# Side-chain swaps in a nanobody against riboflavin kinase

The target was riboflavin kinase: MLSGSWPTHGEVGHHDYGDVRYLIWVVPYRGGVGVAEFMEFTGLVASGLGRAHVFMAQDHYQNQFKPLLGSGAWPGTLNIELDDSAHDAWQAIRIASGLPAESTNITCDAEMFRIDGFEREGRSFGGATAMLATLYVGDGLSESVAVLLPDLTRHKDVMELISSRFLREALGLTDGDSVRVVVS

The starting nanobody, numbered sequentially like the target: QVQLVESGGGLVQAGGSLRLSCAASGFTEPIWLMWWYRQAPGKEREWVAAISISGGNTWYADSVKGRFTISRDNAKNTVYLQMNSLKPEDTAVYYCNVPVLGGGELVKEYWGQGTQVTVSA

In silico complex, binder last:
């Protein structure tokens, strides 16, 4: 996932597995009190290139992750390959995060948190947008996480999750496992 | 030129303690993160603990949390793993790992040769 000013070329693999359904809840009322919009994503656990370890370990990022997660983040991401049916919902998140995106009729109202970038020893390290979410695995397993969307991401349909725990270990996950993420 | 040298492994009875060391030398890039991994026979290599050198942040695998403590001595460029309350399932070769940034935002990983820890029932 993360590298330099975040990702470099070729950092993401795609899985050919598993198209799963996505649920999108749309706030039906704009001018007053309404049901809060949330988004549900399903996808498959995928391997990245392992670059997040170095970048996320830095104090500047960790100090910003602590208020979001309650503790420091395990220095790495869990990558989720989203299928094509999630494209419009994911574009909505990208638009709300200020990233280049295709148009979509879906509106994202998720609360977003800023992770500021910095410079260190001649290298520039970019910022990101984070959103709180819950990761579900099968029946009964879940973990509070954050979606991390780096400003300079080269991923198109890969959702990157961070947690204070190593999620693969905590939830018994391996590549190709189906998971569900509900962005709040 | 880059070297990671683990030491401190050995045979110990369950409930005992060992302290592993990993000395790093020859690095030209900054070291921001150091890891301990382990590999039991027939198993995949798994992470054990990590430490952020500049910030003092530490992380532990669930299986070792509360029993193992990672620490550092930056003056000696050395990381330690204090292993208490050892169990037979901790038997493995323990490896030190250092990822660094190479040119062009590539991550280059260095591994030590490992030190054997054997915990008898």
């Amino acid at each position: 996932m993360l590298s330099g000013s975040w990702p470099t070329h070729g950092e993401v693999g795609h899985h050919d597995y598993g198209d799963v359904r996505y649920l999108i809840w749309v706030v039906p009322y704009r001018g007053g009190v309404g049901v809060a919009e949330f988004m549900e994503f399903t996808g498959l656990v995928a391997s990245g290139l392992g670059r997040a370890h170095v970048f996320m370990a830095q104090d500047h990022y960790q100090n910003q992750f602590k208020p979001l997660l309650g503790s420091g983040a395990w220095p790495g991401t869990l990558n989720i390959e989203l299928d094509d049916s999630a494209h419009d919902a994911w574009q909505a998140i990208r638009i709300a995060s200020g990233l280049p995106a295709e148009s979509t009729n879906i509106t994202c109202d998720a609360e977003m948190f800023r992770i500021d970038g910095f410079e260190r020893e001649g290298r520039s390290f970019g910022g990101a947008t984070a959103m709180l979410a819950t990761l579900y695995v099968g029946d009964g397993l879940s973990e509070s996480v954050a979606v991390l969307l780096p400003d300079l991401t080269r991923h198109k349909d890969v959702m990157e999750l961070i947690s204070s725990r190593f999620l693969r270990e905590a939830l018994g996950l391996t590549d190709g496992d189906s998971v569900r993420v509900v962005v709040s | 030129q880059v070297q990671l040298v683990e030491s401190g492994g050995g045979l110990v009875q369950a409930g005992g303690s060992l302290r592993l060391s990993c000395a790093a030398s020859g690095f030209t890039e900054p070291i921001w993160l150091m890891w301990w991994y382990r590999q039991a026979p027939g198993k995949e290599r798994e992470w054990v603990a990590a430490i952020s050198i500049s910030g003092g942040n530490t992380w532990y695998a669930d299986s070792v949390k509360g029993r193992f403590t990672i620490s550092r001595d930056n003056a000696k460029n050395t990381v330690y793993l204090q292993m208490n309350s050892l169990k037979p399932e901790d038997t493995a070769v323990y490896y030190c790992n250092v990822p660094v940034l190479g040119g062009g935002e590539l991550v280059k990983e260095y591994w030590g040769q490992g030190t054997q820890v054997t915990v008898s029932a």

All structures and binding outcomes here were computed, and none was checked by experiment.

## P99A

The first variant swapped the nanobody's P99, in CDR3, for alanine, and predicted affinity was essentially unchanged. The proline had rested against V54 on a target helix, whereas alanine only grazed V54 and neighbouring H53. Elsewhere, the binder's E109 gained a hydrogen bond to H53 and its L101 lost contact with V54. The proline ring seemed dispensable, and the starting sequence remained the working design.

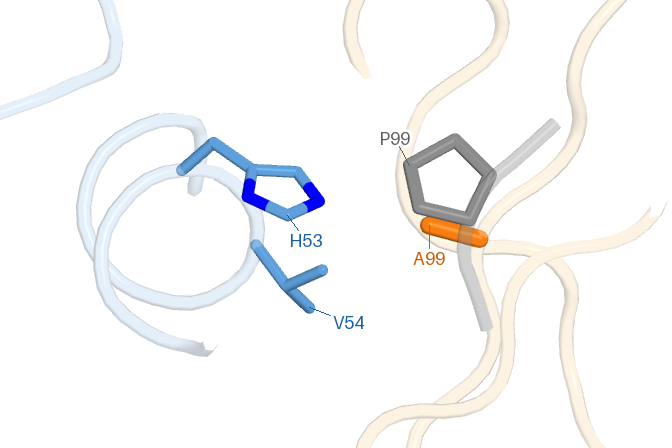
P99A beside target H53 and V54, with the old side chain in gray, the new one in orange and target residues in blue. Here and below, any dashes link polar atoms that lie close in one sampled model; a bond that most other predictions lack is treated as absent in the text.

## W32T + W35Y + N57Q

With two swaps in CDR1 and one in CDR2, predicted affinity fell sharply. The binder's W32 had lain against target V54, Q58, R120 and F125, and its W35 against H53, W74 and P75. Its N57 had hydrogen-bonded to target D59 and K66. The variant could not be placed reliably, and the loss could not be assigned to any one swap.

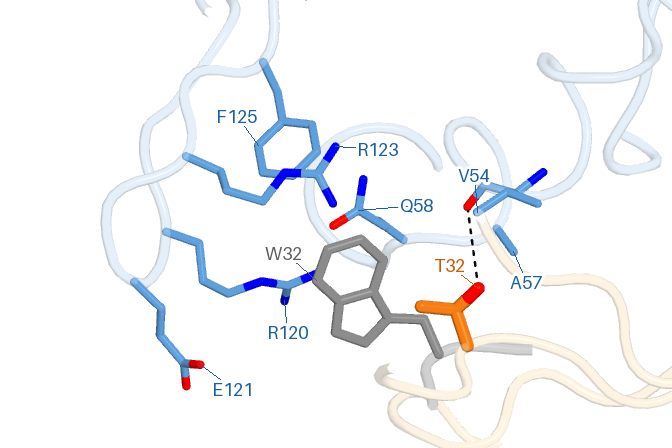
W32T with target residues including V54, Q58, R120 and F125.

## W35S

Serine alone at position 35 left predicted affinity about level. It kept none of the tryptophan's contacts with target H53, W74 and P75. The binder's L33 picked up P75, perhaps compensating, while its W59 lost target A57. So a large residue in the interface was not necessarily an essential one. The swap was not kept.

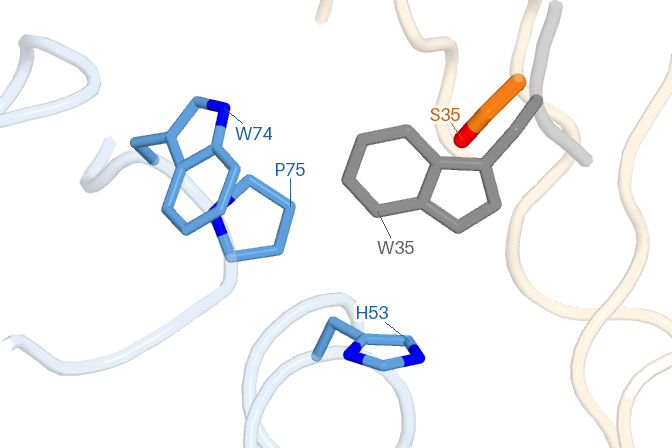
W35S near target H53, W74 and P75.

## W32F + G102K + V107S

This variant changed CDR1 and CDR3 together, with no appreciable effect on predicted affinity. Phenylalanine at 32 retained only target V54, and serine at 107 gave up the valine's contacts with R51 and V54. Position 102 made no lasting contact before or after.

The nanobody shifted, however. Its L101 moved from target R123 to R51, which also gained a hydrogen bond to the backbone of binder G104 and a salt bridge to E105. These gains may have offset the losses. The working design stayed as it was.

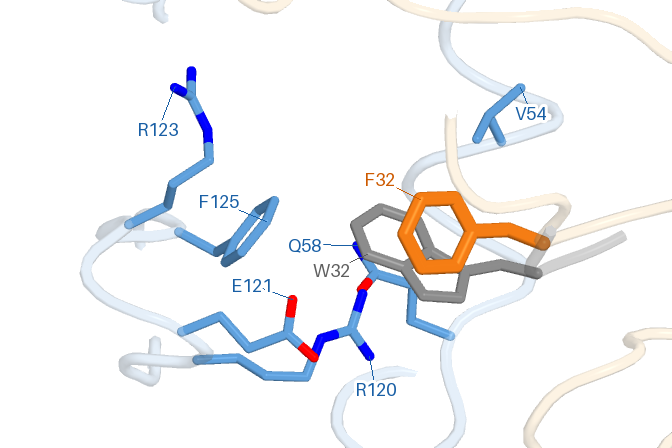
W32F with target residues including V54, Q58, R120 and F125.

## W59V

Replacing W59 in CDR2 with valine made predicted affinity much lower. This tryptophan had spanned target A57 and Q62 and the loop residues A73, W74 and P75, and had hydrogen-bonded to the backbone of A73. No dependable complex emerged with valine. A short branched side chain offers neither the broad ring surface nor a hydrogen-bond donor, which probably explained the loss.

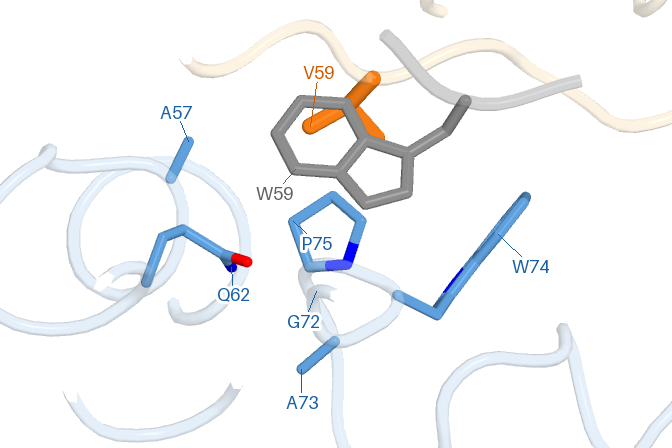
W59V amid target A57, Q62, A73, W74 and P75.

## L33Y + W59Y

Predicted affinity was lower with tyrosines at both 33 in CDR1 and 59 in CDR2. The leucine had nestled against target H53 and A57, close to the patch covered by the tryptophan. The variant's placement was uncertain, so neither tyrosine's contacts could be read. Keeping an aromatic ring at 59 was not enough in this pairing, though either swap might have been responsible.

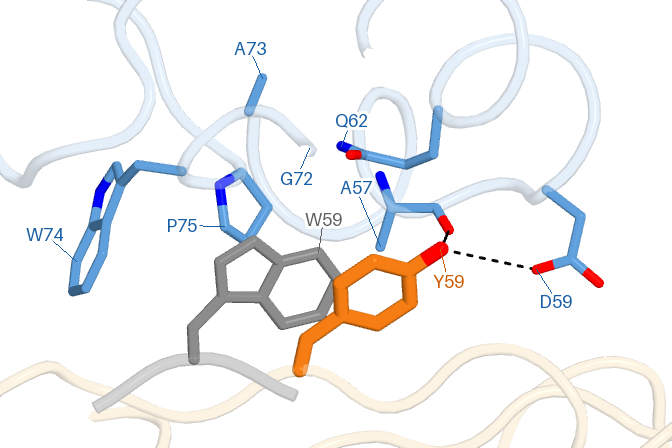
W59Y near target A57, Q62, A73, W74 and P75.

## L33Y

On its own, L33Y brought a large drop in predicted affinity, again without a trustworthy binding position. Leucine's compact, nonpolar side chain had suited the spot beside target H53 and A57, and a longer, rigid ring plausibly fitted it poorly. Why the double tyrosine variant had suffered less was not clear from the contacts.

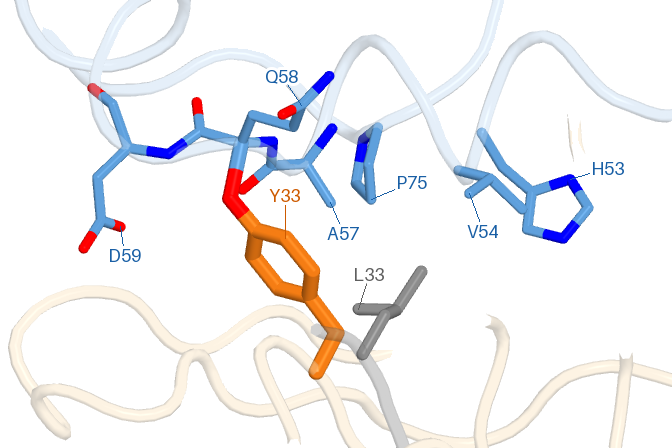
L33Y beside target H53, V54 and A57.

## W59R + P99Q + E105R

One swap in CDR2 and two in CDR3 left predicted affinity far below that of the working design. The variant found no convincing fit. It had given up the tryptophan over the target's A73–P75 loop, the proline against V54, and a glutamate that brushed R51 and the target's N-terminal stretch. Given the valine result, losing W59 was a likely contributor, but nothing isolated it here.

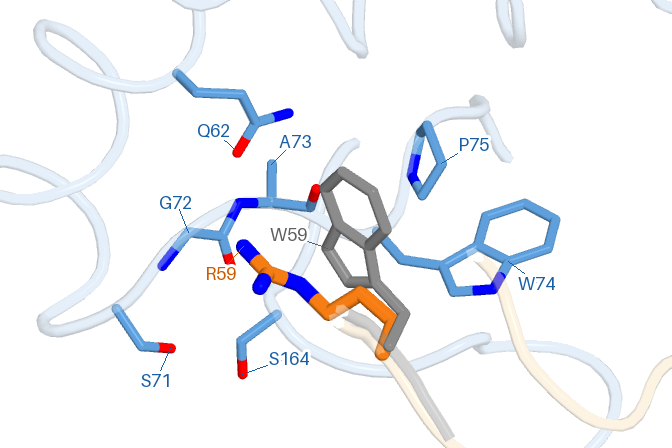
W59R, with the variant laid onto the earlier design's pose, near target Q62, A73, W74 and P75.

## E105G

Removing the side chain of E105 in CDR3 made little difference to predicted affinity. The glutamate had only skimmed target R51 and N-terminal residues such as W6 and P7, while the glycine hydrogen-bonded to R51 through its backbone. The binder's L33 gained target P75 and its W59 lost A57. The acid apparently contributed little, and the swap was set aside.

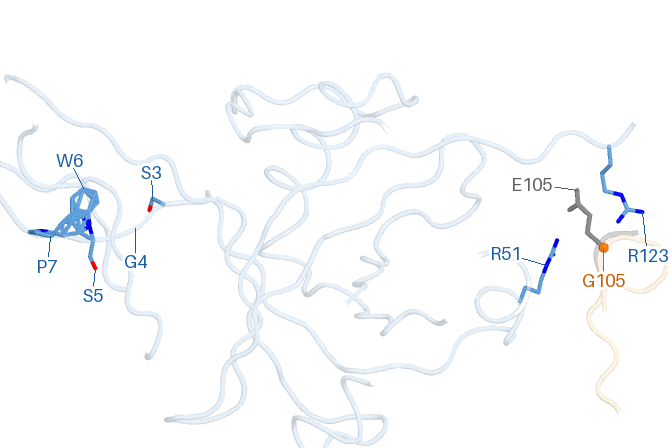
E105G near target R51 and N-terminal residues including W6 and P7.

## L33G

Glycine at position 33 lowered predicted affinity. The leucine's contacts with target H53 and A57 disappeared, and the effect spread: the binder's W35 lost target W74, and its L101 lost V54. Alongside the tyrosine result, this suggested that the site needed filling, but with a side chain of moderate size.

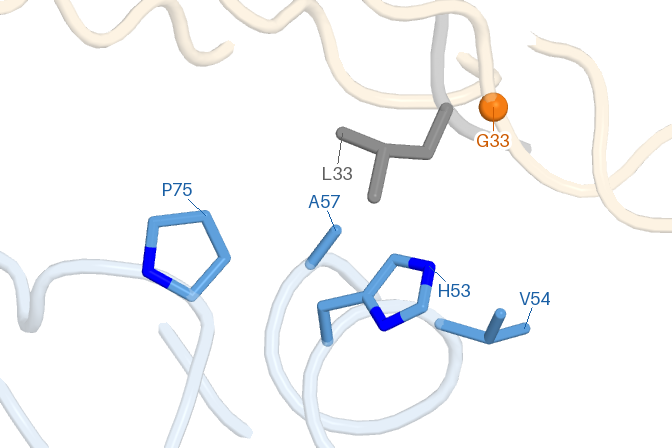
L33G beside target H53, V54, A57 and P75.

## W35R + G55L

Predicted affinity dropped steeply for this pair of CDR1 and CDR2 swaps, and the complex could not be modelled with confidence. The binder's G55 had made a backbone hydrogen bond to target D59, and leucine may have distorted that part of the loop. Alternatively, arginine may have put an unwelcome charge against target W74 and P75, where small, neutral serine had been tolerated. The pair could not distinguish these explanations.

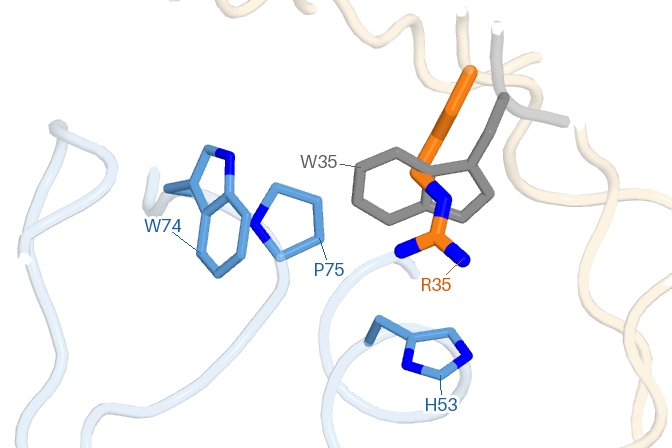
W35R facing target H53, W74 and P75.

## W59Q + G102E

Glutamine at 59 in CDR2 with glutamate at 102 in CDR3 also gave much lower predicted affinity. No reliable arrangement was found. The binder's G102 had made no lasting target contact, so suspicion fell mainly on position 59, although the glutamate was not tested alone. Glutamine can donate a hydrogen bond, but it cannot supply an indole's flat face against target W74 and P75.

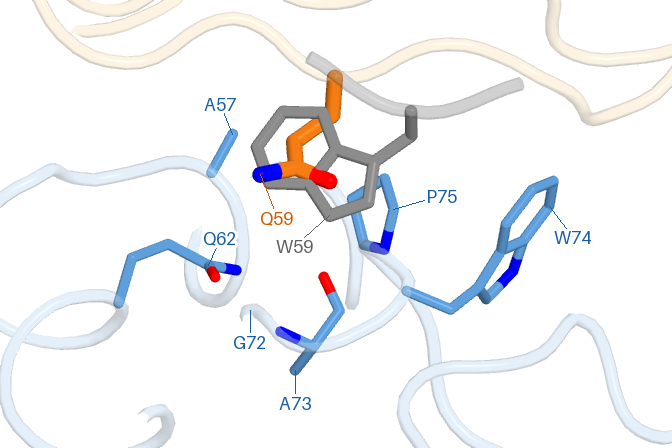
W59Q with target A57, Q62, A73, W74 and P75.

## S54D

Swapping S54 in CDR2 for aspartate raised predicted affinity. Serine had been only at the edge of contact with target D59 and R120. Aspartate formed a salt bridge with R120, on a target strand, and settled against D59, hydrogen-bonding to its backbone. That put two acids close together, but the new bonds apparently outweighed the repulsion.

Elsewhere, the binder's P30 met target E121, and the backbone of its L101 bonded to R123. This variant became the working design.

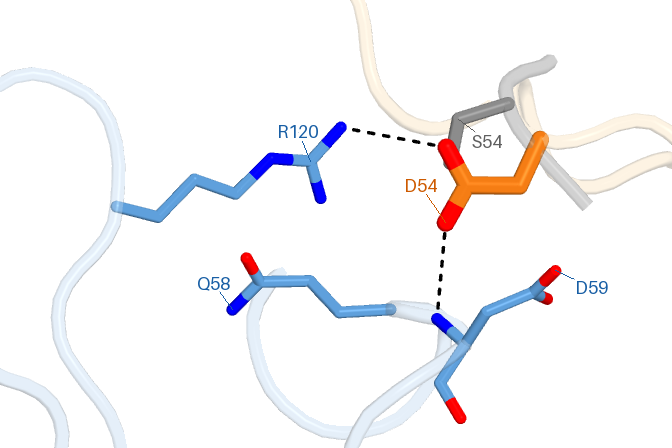
S54D with target Q58, D59 and R120.

## L33W + W35M

Against the new working design, these two CDR1 swaps cut predicted affinity heavily. They put a bulky ring where leucine had met target H53 and A57, and a flexible chain where tryptophan had met H53, W74 and P75. The variant's position on the target was unresolved. Since 35 had accepted serine and 33 had fared badly with tyrosine, crowding at 33 was the likelier cause, though unproven.

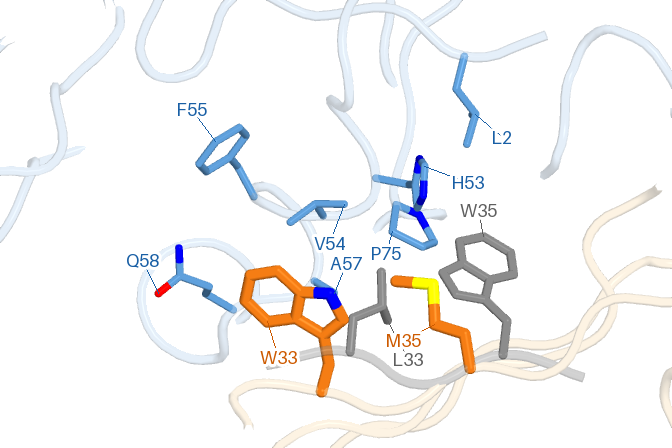
L33W and W35M with target residues including H53, V54, A57 and P75.

## S52N + V100T

Predicted affinity was higher with asparagine at 52 in CDR2 and threonine at 100 in CDR3. Serine had scarcely reached target A57 and D59. The longer asparagine lay against A57 and hydrogen-bonded both to its backbone and to D59, a natural role for a neutral amide. Position 100 had no persistent target contact in either form.

The binder's L101 and the backbone of G104 engaged target R51, while the recently gained links to E121 and R123 lapsed. Binder D62 also moved clear of the like-charged target E169. The contacts pointed to N52, but the swaps were tested only together, and both entered the working design.

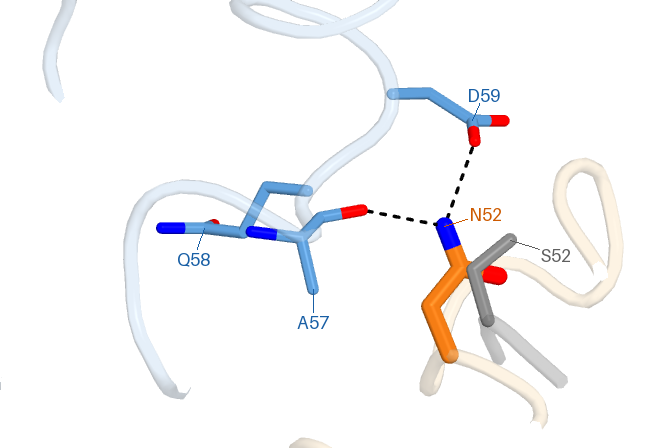
S52N beside target A57, Q58 and D59.

## L33Y + L101E

Combining tyrosine at 33 with glutamate at 101 in CDR3 sent predicted affinity far lower. This time the contacts could be read. Tyrosine touched target V54 and A57 and hydrogen-bonded to the V54 backbone, but lacked leucine's contacts with H53 and P75. Glutamate kept V54 and made a salt bridge to R123, while giving up R51 and F55.

Binder N57, W59 and P99 lost target Q62, A57 and V54, respectively, and binder D62 again approached E169. The new polar bonds seemingly could not repay the disturbed packing. Because L33Y had been costly alone, the effect of L101E remained uncertain.

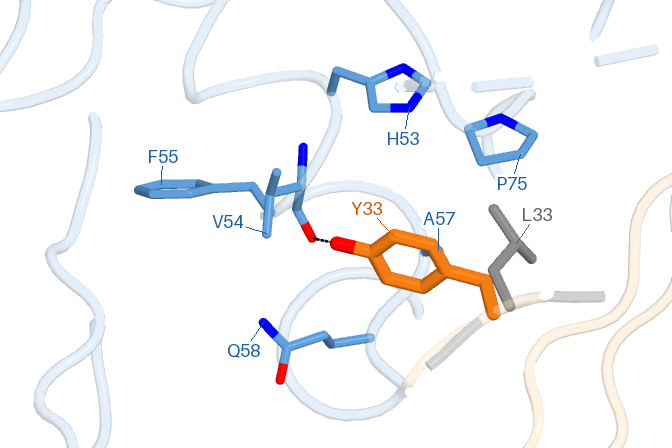
L33Y with target residues including H53, V54, A57 and P75.

## L33R

Arginine at position 33 produced a large fall in predicted affinity and left no credible docking position. The leucine had been in contact with target H53, A57 and P75, a patch with no acid to partner a positive charge. Both the length and the charge of arginine probably counted against it.

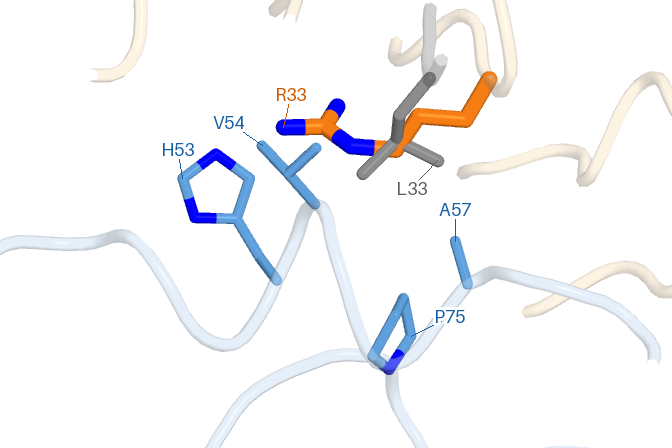
L33R facing target H53, V54, A57 and P75.

## M34V + P99S + G103D

One CDR1 swap and two CDR3 swaps together gave higher predicted affinity. Serine at 99 traded the proline's contact with target V54 for a hydrogen bond to H53, using a hydroxyl that neither proline nor alanine could offer. Aspartate at 103 just reached target R123, where glycine had made no lasting contact. Position 34 stayed out of the interface.

The binder's L101 left target R51 and V54, met F125 and regained its backbone bond to R123. Binder V107 picked up V54, and G104 lost its bond to R51. No swap could be credited individually, and all three were carried forward.

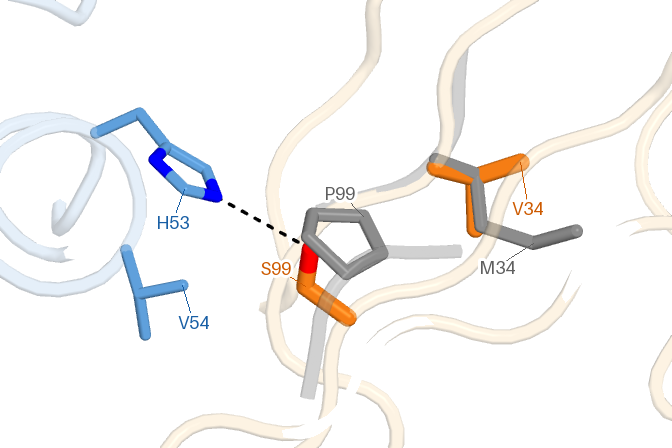
P99S and M34V, with target H53 and V54.

## What this target asks of a binder

The best design carried M34V + S52N + S54D + P99S + V100T + G103D, and its predicted affinity was far higher than at the start, with a confidently modelled interface.

Its sequence was: QVQLVESGGGLVQAGGSLRLSCAASGFTEPIWLVWWYRQAPGKEREWVAAINIDGGNTWYADSVKGRFTISRDNAKNTVYLQMNSLKPEDTAVYYCNVSTLGDGELVKEYWGQGTQVTVSA

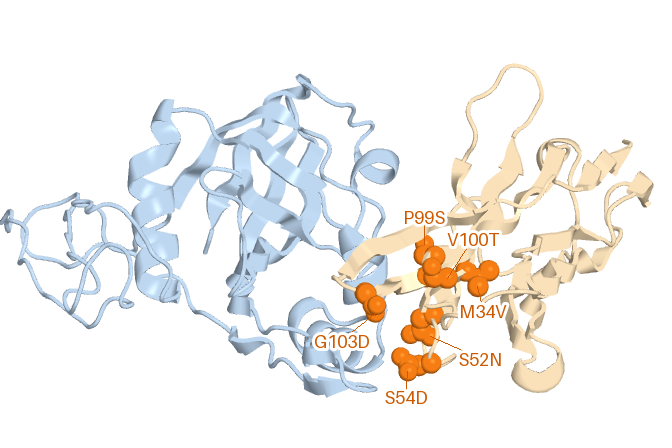
The final complex, with the target in pale blue, the binder in pale orange and the side chains changed from the start as orange spheres.

The predictions favoured two anchors on the binder. One was tryptophan at 59, covering the target's A73–P75 loop and bonding to its backbone. The other was leucine at 33, against target H53 and A57. Every variant that replaced either had lower predicted affinity.

Around these, the predictions favoured short polar side chains with partners in reach. The clearest case was aspartate at 54, paired with target R120. Asparagine at 52, for target A57 and D59, and serine at 99, for H53, each arrived in a beneficial combination.

Binder L101 lay against target F55, R123 and F125, with the CDR3 backbone bonding to R123. In the framework, W47 met target W74 and F166, and D62 paired with R165, though neither was varied. Positions 35 and 105 tolerated small residues, and phenylalanine at 32 was accepted in one combination.

The predictions argued against giving up the indole at 59, against bulk, charge or an empty space at 33, and against pursuing new polar bonds at the expense of the existing nonpolar fit.